Designing a minibinder against the strand face of a Sphingobium DUF3168 domain-containing protein

The difficulty with this site is that it asks for two kinds of chemistry side by side. One part of the target's strand surface is greasy, with M47, A48, L49, W51, V62 and V105 available for packing. Next to it lies a crowd of positive charge: R103, R106, R108, R125 and R127. A few acidic residues (D45, E60, D123) are scattered among them. A binder has to bury nonpolar side chains in the first region and answer the arginines in the second, with helices only a few turns long.

Nothing here was tested at the bench: the structures are computed, and so is every statement about how a mutation affects binding.

The target is the DUF3168 domain-containing protein from Sphingobium: MSAEVAVRGALVAALRGDAALMAGLNGLFDGAPGRASAPYGVVGDCMALDWGAKDLDGRELVVTVSLFDAGEAPARLAGLLARVDAVLRGLGLAGGWRVVGARLVRSRVARTGARDGWQALVDYRVRVVGV

The binder is a 65-residue minibinder with three helices, and it started as: DEELIEFVREFIEDNDGVLDNPEALLKYARFYARIYARWNGEDDDDDVEEMVKKFLKILKKLLSQ

This is the structural model for those sequences.
Amino acid sequence: MSAEVAVRGALVAALRGDAALMAGLNGLFDGAPGRASAPYGVVGDCMALDWGAKDLDGRELVVTVSLFDAGEAPARLAGLLARVDAVLRGLGLAGGWRVVGARLVRSRVARTGARDGWQALVDYRVRVVGV
Amino acid sequence: DEELIEFVREFIEDNDGVLDNPEALLKYARFYARIYARWNGEDDDDDVEEMVKKFLKILKKLLSQ
């Protein structure tokens, strides 16, 4: 199983298993849903590159997570982002890959084109080694 | 711009293990330049490649200091 697929799957499962996060969401989706009611989250694209020493079967990934909310202010997104961060930092194993590091690359909170819509977008760098 | 310059500085800091290997450095730099392009809504191949060239130009300048 590729690191991209394994890490996305493990992340989706871990996010769905976080009670505090899921109490604040109508759904957490693997890839963009056709229709969803705010607030909801999406595990988006995952890009991968070979990483590590010549004797180390490693991958460097960038994984995108989006949260969508509606309202006059993005106040709920801050708490939800904190839960996403905790889940990302707590990933251990992902389908034959061991997570050896995760860190935030970029984050942004902005209005969407939808009325009263808000989006938080985060990219995480995840480094894994084959086990 | 200044946001891209800061992103390239972070790249250098995070990937110092490849700075001595020109082939690996180029591969990693192109990867992260494409990440930056996607973040800024660039999805046309020509616009993405333009961003990659900017990234690499900034990278060469910063590494020569």
């Amino acid at each position: 199983m590729s690191a991209e697929v394994a890490v996305r799957g493990a992340l989706v499962a871990a996010l769905r298993g976080d009670a505090a996060l899921m109490a604040g969401l109508n759904g957490l989706f693997d890839g963009a849903p056709g229709r969803a009611s705010a607030p909801y989250g999406v595990v988006g694209d995952c890009m991968a590159l070979d990483w590590g020493a010549k004797d180390l079967d490693g991958r460097e990934l960038v994984v995108t997570v989006s949260l969508f909310d509606a309202g006059e202010a993005p106040a709920r997104l801050a708490g939800l982002l904190a839960r996403v961060d905790a889940v990302l930092r707590g990933l251990g194993l992902a389908g034959g890959w061991r997570v050896v590091g995760a860190r935030l690359v970029r984050s942004r909170v902005a209005r969407t084109g939808a009325r009263d819509g808000w989006q938080a977008l985060v990219d995480y760098r995840v480094r894994v080694v084959g086990v | 711009d200044e946001e891209l310059i800061e992103f390239v500085r972070e790249f250098i800091e995070d990937n110092d293990g490849v700075l001595d290997n020109p082939e690996a450095l180029l591969k990693y730099a192109r990867f992260y330049a494409r990440i930056y392009a996607r973040w800024n809504g660039e999805d046309d191949d020509d616009d993405v490649e333009e961003m990659v060239k900017k990234f690499l130009k900034i990278l060469k300048k910063l590494l020569s200091q």

In the starting model, helix 2 did most of the packing. F31 sat on M47, A48, L49 and V62, I35 on M47 and V62, and W39 among R106, S107, R108, L121 and D123. Helix 1 faced the arginines, with E3 paired to R106 and D14 to R103, while F7 packed on R106. Each variant below was built on the running best, which at first was this design.

The first variant was E2D/Y28R/V48D, one mutation in each helix. It is predicted to be tolerated, scoring level with the start, so the running best stayed put. Binder residues E2 and V48 had no lasting contact with the target. Y28 had packed on L49 and hydrogen-bonded to the backbone of D50, and the model could not place R28 reliably. The contacts therefore don't show how the loss of the tyrosine was absorbed.

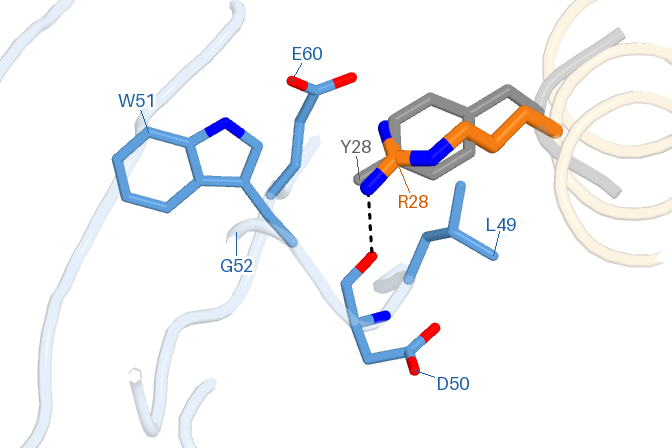
Close-up of Y28R, with the old side chain in gray, the new one in orange and target residues L49, D50, W51, G52 and E60 in blue. In every panel, a dashed line is a polar contact in that particular model; only those that persist from model to model count as bonds in the text.

Next came Y36F, a single mutation in helix 2. This too is predicted to be tolerated, with no real change in score, and it was not carried forward. Y36 only grazed the target's R106, and F36 had no lasting contact at all. Presumably there was little to lose by removing the hydroxyl.

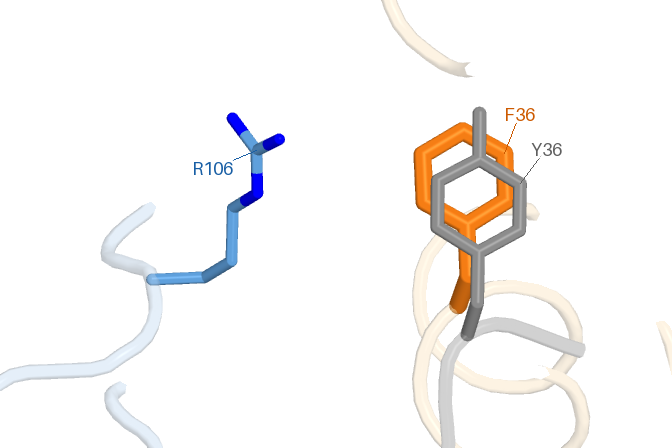
Close-up of Y36F beside target residue R106.

The variant F7R/Y28W/R38M changed one residue in helix 1 and two in helix 2. It is predicted to be damaging, and the running best was kept. F7 had packed on R106, Y28 had touched L49 and the D50 backbone, and R38 had formed a salt bridge with the target's D45. None of the replacements could be placed with confidence. An arginine at 7 would probably be repelled by R106, and methionine cannot pair with D45, but the three effects can't be separated.

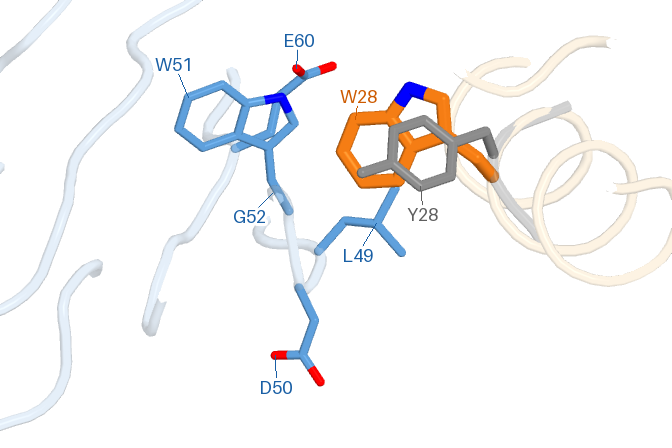
Close-up of Y28W, laid onto the earlier design's pose, with target residues L49, D50, W51, G52 and E60.

W39F swapped one aromatic for a smaller one near the end of helix 2. Predicted affinity increased, and F39 became part of the running best. Its listed contacts were those of W39: R106, S107, R108, L121 and D123, plus a hydrogen bond from the binder's own backbone to R108. The contacts don't explain the gain; a better fit of the smaller ring is only a guess.

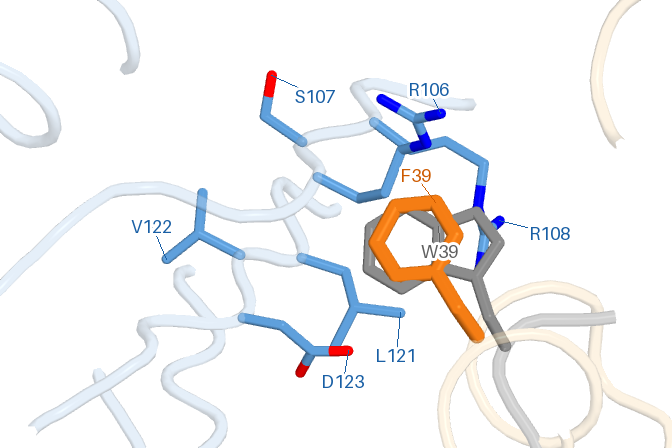
Close-up of W39F with target residues R106, S107, R108, L121, V122 and D123.

F7Y/F39Y added a hydroxyl to two phenylalanines, one in each of the first two helices. It is predicted to be strongly damaging, so both phenylalanines stayed. F7 had been packing on V105 and R106, and F39 on the R106 to R108 stretch, L121 and D123. The model lost confidence in both tyrosines. The extra polar group may be unwelcome at one site or both, but this pair can't say which.

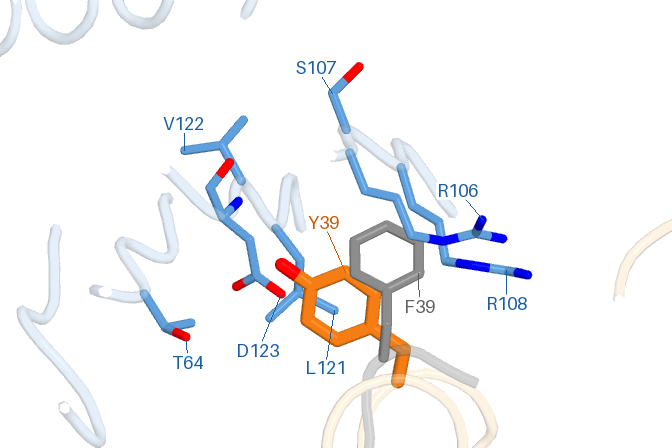
Close-up of F39Y with target residues T64, R106, S107, R108, L121, V122 and D123.

Y32M/I35V altered two neighboring positions on helix 2. The pair is predicted to be advantageous, and both mutations were carried forward. Y32 had hydrogen-bonded to E60 and packed on E60 and V62, whereas M32 packed on V105. V35 kept the contacts of I35 with M47 and V62. Nearby, Y28 picked up W51 and gave up its hydrogen bond to the D50 backbone. Trading a polar contact for nonpolar packing may have helped, though neither mutation was tried alone.

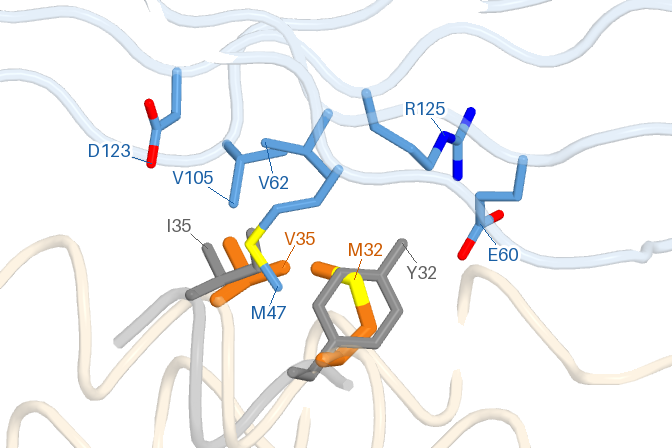
Close-up of I35V and Y32M with target residues M47, E60, V62, V105, D123 and R125.

N40D put a negative charge at the end of helix 2. It scores far below the running best, which was retained. N40 had no lasting contact with the target, and the model offered no dependable position for D40. With arginines so close, an acid looks sensible on paper, and the contacts don't explain the predicted loss.

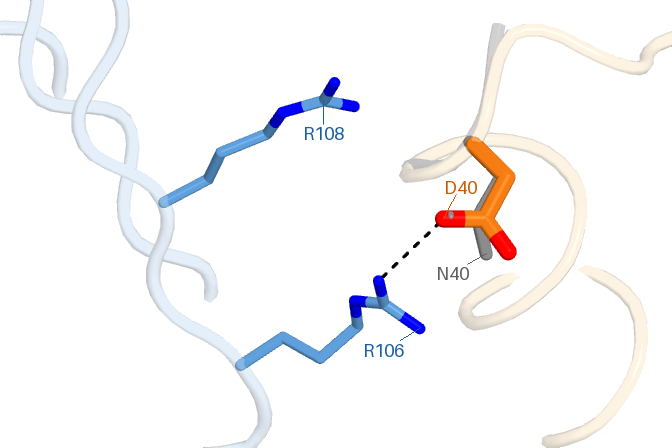
Close-up of N40D with target residues R106 and R108.

Y28H returned to the start of helix 2. The predicted effect is strongly damaging, and the tyrosine stayed. In the running best, Y28 packed on L49 and W51, and its side chain hydrogen-bonded to the backbone of G52. The histidine could not be placed reliably. It is smaller and more polar, so it probably covers those nonpolar residues less well. Y28R was tolerated earlier, but that was in a design where Y28 had not yet reached W51.

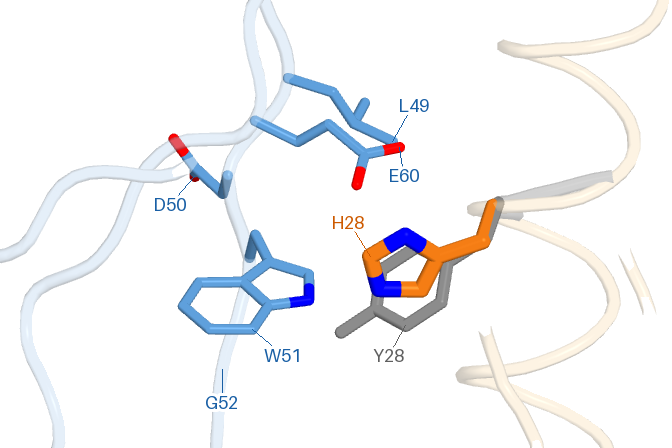
Close-up of Y28H, laid onto the earlier design's pose, with target residues L49, D50, W51, G52 and E60.

F7L tested whether another nonpolar side chain would do in helix 1. Predicted affinity decreased sharply, and F7 remained. The phenylalanine had packed on V105 and R106, while the model gave no trustworthy position for the leucine. Since leucine is also greasy, the likely loss is the aromatic ring itself, with its size and flat face.

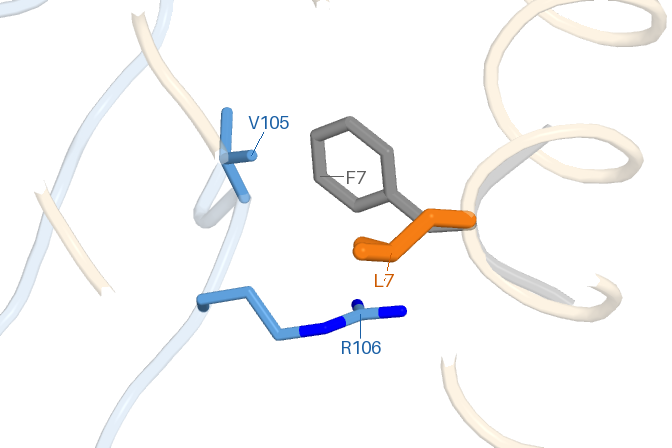
Close-up of F7L, laid onto the earlier design's pose, with target residues V105 and R106.

E13K reversed a charge on helix 1. It is predicted to be damaging, and E13 was kept. Neither side chain had a lasting contact with the target. Around them, M32 gained R125 and Y36 gained R106, but E10 lost its salt bridge with R106. Adding positive charge to a helix that faces arginines is a plausible cause.

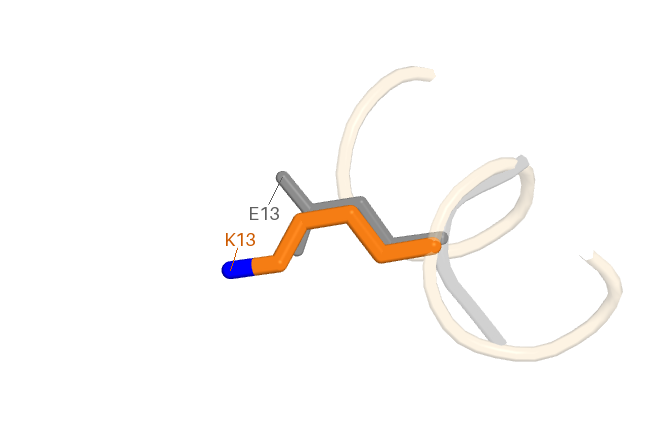
Close-up of E13K, where no target residue is close enough to be drawn.

Y28H/Y36F combined two mutations already seen separately. The double variant scores far below the running best, so neither was adopted. Y28 was again giving up L49, W51 and the G52 backbone, and Y36 its light touch on R106. Y28H alone had been just as harmful in this same design, so it is enough to account for the result; what Y36F added is unclear.

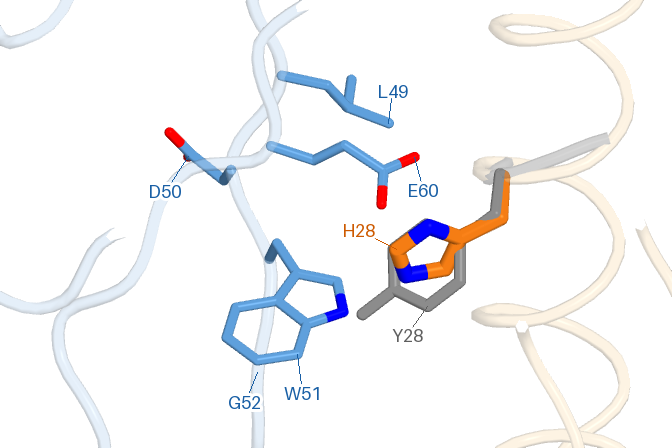
Close-up of Y28H in the double variant, laid onto the earlier design's pose, with target residues L49, D50, W51, G52 and E60.

E3K/V35F/R38A touched helix 1 once and helix 2 twice. It is predicted to be strongly damaging, and the running best did not move. E3 had a salt bridge with R106, V35 packed on M47 and V62, and R38 packed on M47 while bonding to T64 and pairing with D123. Lysine would probably repel R106, and alanine cannot replace the charge of R38. The share of each mutation is unknown.

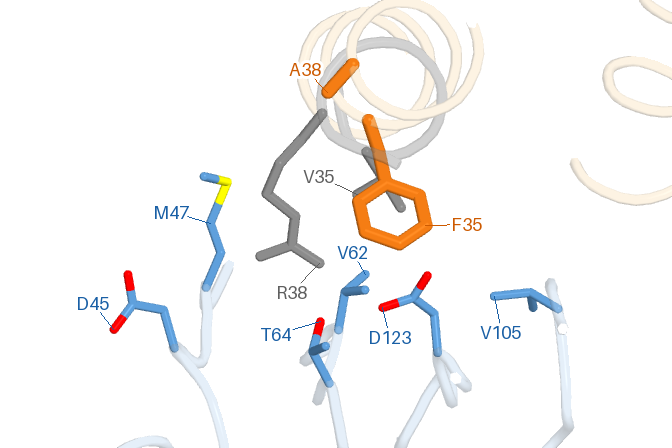
Close-up of V35F and R38A with target residues D45, M47, V62, T64, V105 and D123.

F31H changed the residue in the middle of the greasy patch. Predicted affinity decreased greatly, and F31 was kept. The phenylalanine had packed on M47, A48, L49 and V62, and the histidine had no reliable position. A more polar ring probably suits such nonpolar surroundings poorly.

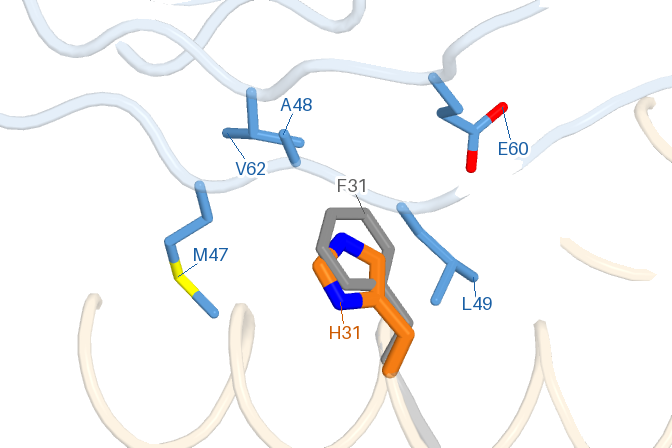
Close-up of F31H, laid onto the earlier design's pose, with target residues M47, A48, L49, E60 and V62.

N40D/D45P/E50K brought back the aspartate at 40 together with two mutations in helix 3. This combination is predicted to be advantageous, and all three were carried forward. D40 now formed salt bridges with R106 and R108. Binder positions 45 and 50 had no lasting target contact before or after. E10 moved its salt bridge from R106 to R103, and Y36 packed on R106 and gained a backbone hydrogen bond to it. Opposite charges plausibly explain the value of D40 here, but N40D alone had been harmful in the same design, so the gain depended on D45P, E50K or both, for reasons the contacts don't reveal.

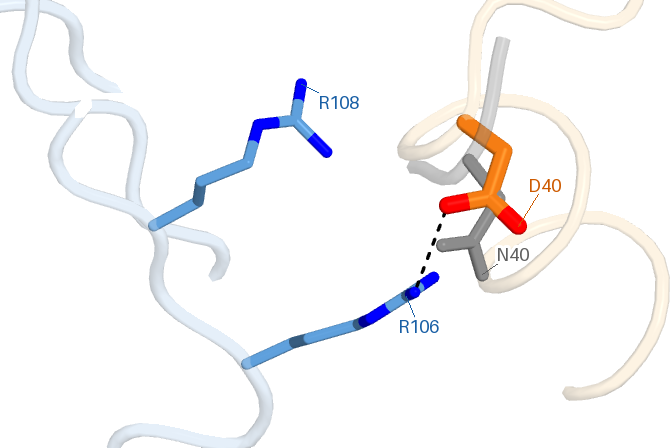
Close-up of N40D in the triple variant with target residues R106 and R108.

E10D/D14E/N15E adjusted three polar residues on helix 1. It is predicted to be strongly damaging, and the originals stayed. E10 had paired with R103, D14 with R103 and R125, and N15 had hydrogen-bonded to R127. None of the new side chains was placed with confidence. Positions 10 and 14 kept their charge and changed only in length, so reach probably matters, though N15E may share the blame.

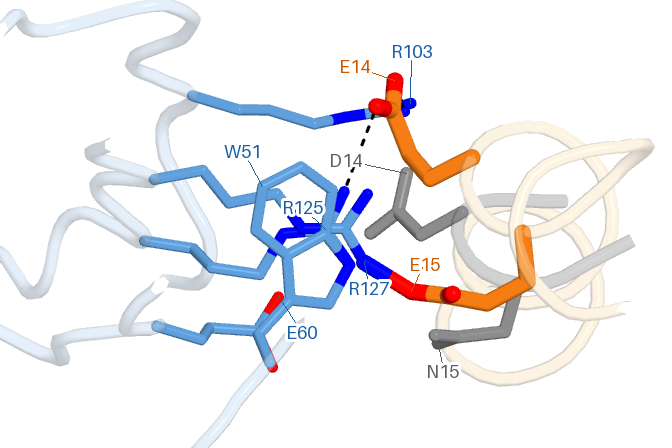
Close-up of D14E and N15E with target residues W51, E60, R103, R125 and R127.

F31L/R38Q paired a nonpolar swap with the loss of a charge, both on helix 2. It scores far below the running best and was dropped. F31 had covered M47, A48, L49 and V62, while R38 had packed on M47, bonded to T64 and paired with D123. Glutamine is uncharged and cannot keep that salt bridge, and leucine lacks the ring, but the two losses were not separated.

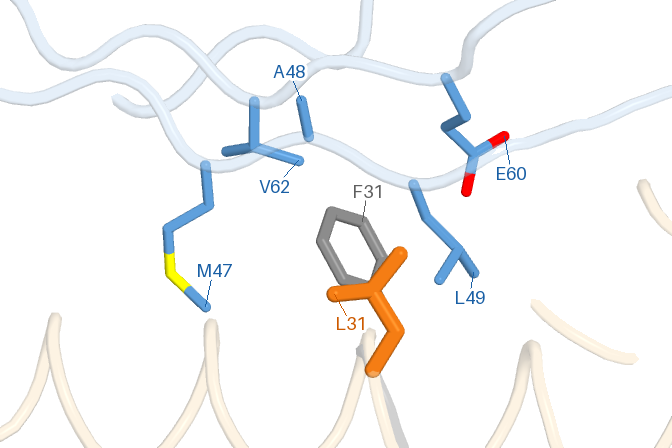
Close-up of F31L, laid onto the earlier design's pose, with target residues M47, A48, L49, E60 and V62.

Y36F was then tried in the new running best. This time it is predicted to be strongly damaging, and Y36 was retained. The tyrosine was no longer marginal: it packed on R106 and hydrogen-bonded to it through both side chain and backbone. Phenylalanine has no hydroxyl to make the side-chain bond, which probably explains why a mutation tolerated in the starting design was costly here.

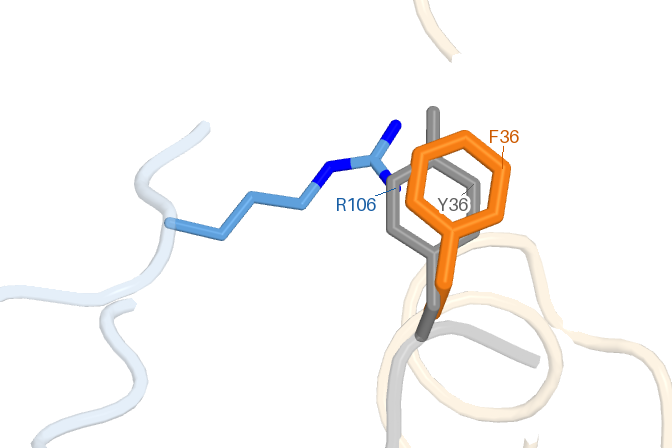
Close-up of Y36F in the later design beside target residue R106.

E3R/F7M/E10K changed three helix 1 residues. Predicted affinity decreased severely, and none was kept. E3 had paired with R106, E10 with R103, and F7 had packed on V105. Two acids became bases facing arginines, so charge repulsion is the likely problem, with the loss of the ring at 7 possibly adding to it.

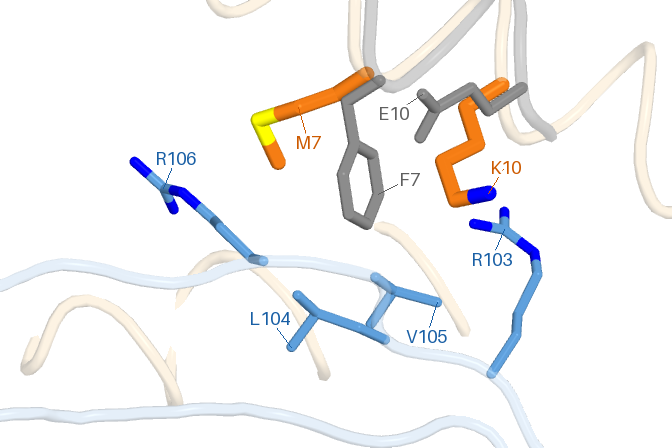
Close-up of E10K and F7M, laid onto the earlier design's pose, with target residues R103, L104, V105 and R106.

E10T/V35A/F39M trimmed one helix 1 residue and two on helix 2. It is predicted to be damaging, though less so than the variant before it, and the running best stood. T10 merely brushed R103, where E10 had formed a salt bridge. A35 still reached M47 and V62, and M39 kept the contacts of F39 and added a backbone hydrogen bond to R108. F31 also gained E60, and M32 gained V105. The lost charge pair is the clearest candidate, but the smaller side chains may have contributed.

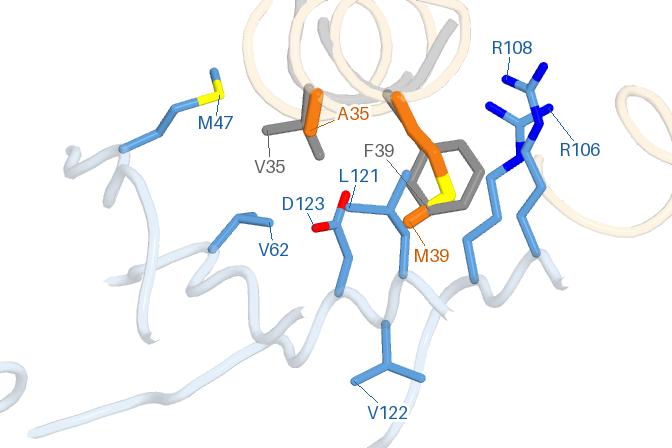
Close-up of F39M and V35A with target residues M47, V62, R106, R108, L121, V122 and D123.

That leaves the N40D/D45P/E50K variant as the best overall, also carrying W39F and Y32M/I35V. It is predicted to bind far better than the start: DEELIEFVREFIEDNDGVLDNPEALLKYARFMARVYARFDGEDDPDDVEKMVKKFLKILKKLLSQ

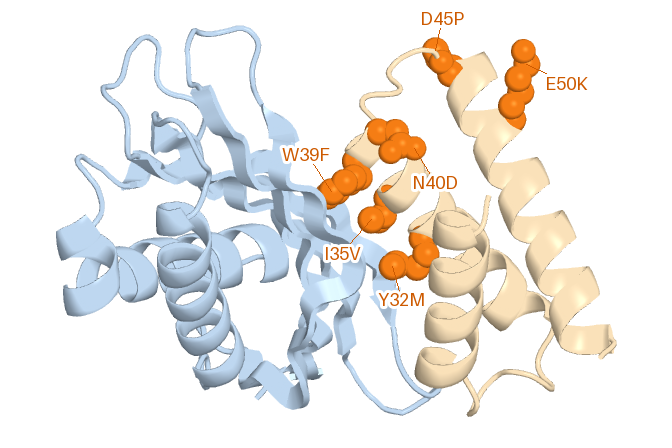
The whole final complex, with the target in pale blue, the binder in pale orange and the side chains that differ from the start as orange spheres.

So what does this target want from a binder? On helix 2, the predictions favor F31 over M47, A48, L49 and V62, where histidine alone was strongly damaging and leucine failed in company. They favor tyrosine at 28 once it reaches W51, and valine at 35, since phenylalanine and alanine appeared only in losing combinations. At 39, phenylalanine beat tryptophan in a clean comparison, while tyrosine and methionine did poorly alongside other mutations. Y36 matters once it engages R106 fully. R38 is probably worth keeping for T64 and D123, though it was never tested alone.

On helix 1, F7 should stay aromatic and without a hydroxyl: leucine alone was strongly damaging, and arginine, tyrosine and methionine all sat in losing variants. Acids at 3, 10 and 14 answer the arginines, and length seems to matter at 10 and 14. Avoid adding positive charge on this helix; E13K was damaging even without direct contact. An acid at 40 can pair with R106 and R108, but the predictions favor it only together with the helix 3 changes, so test it in context and not as a rule.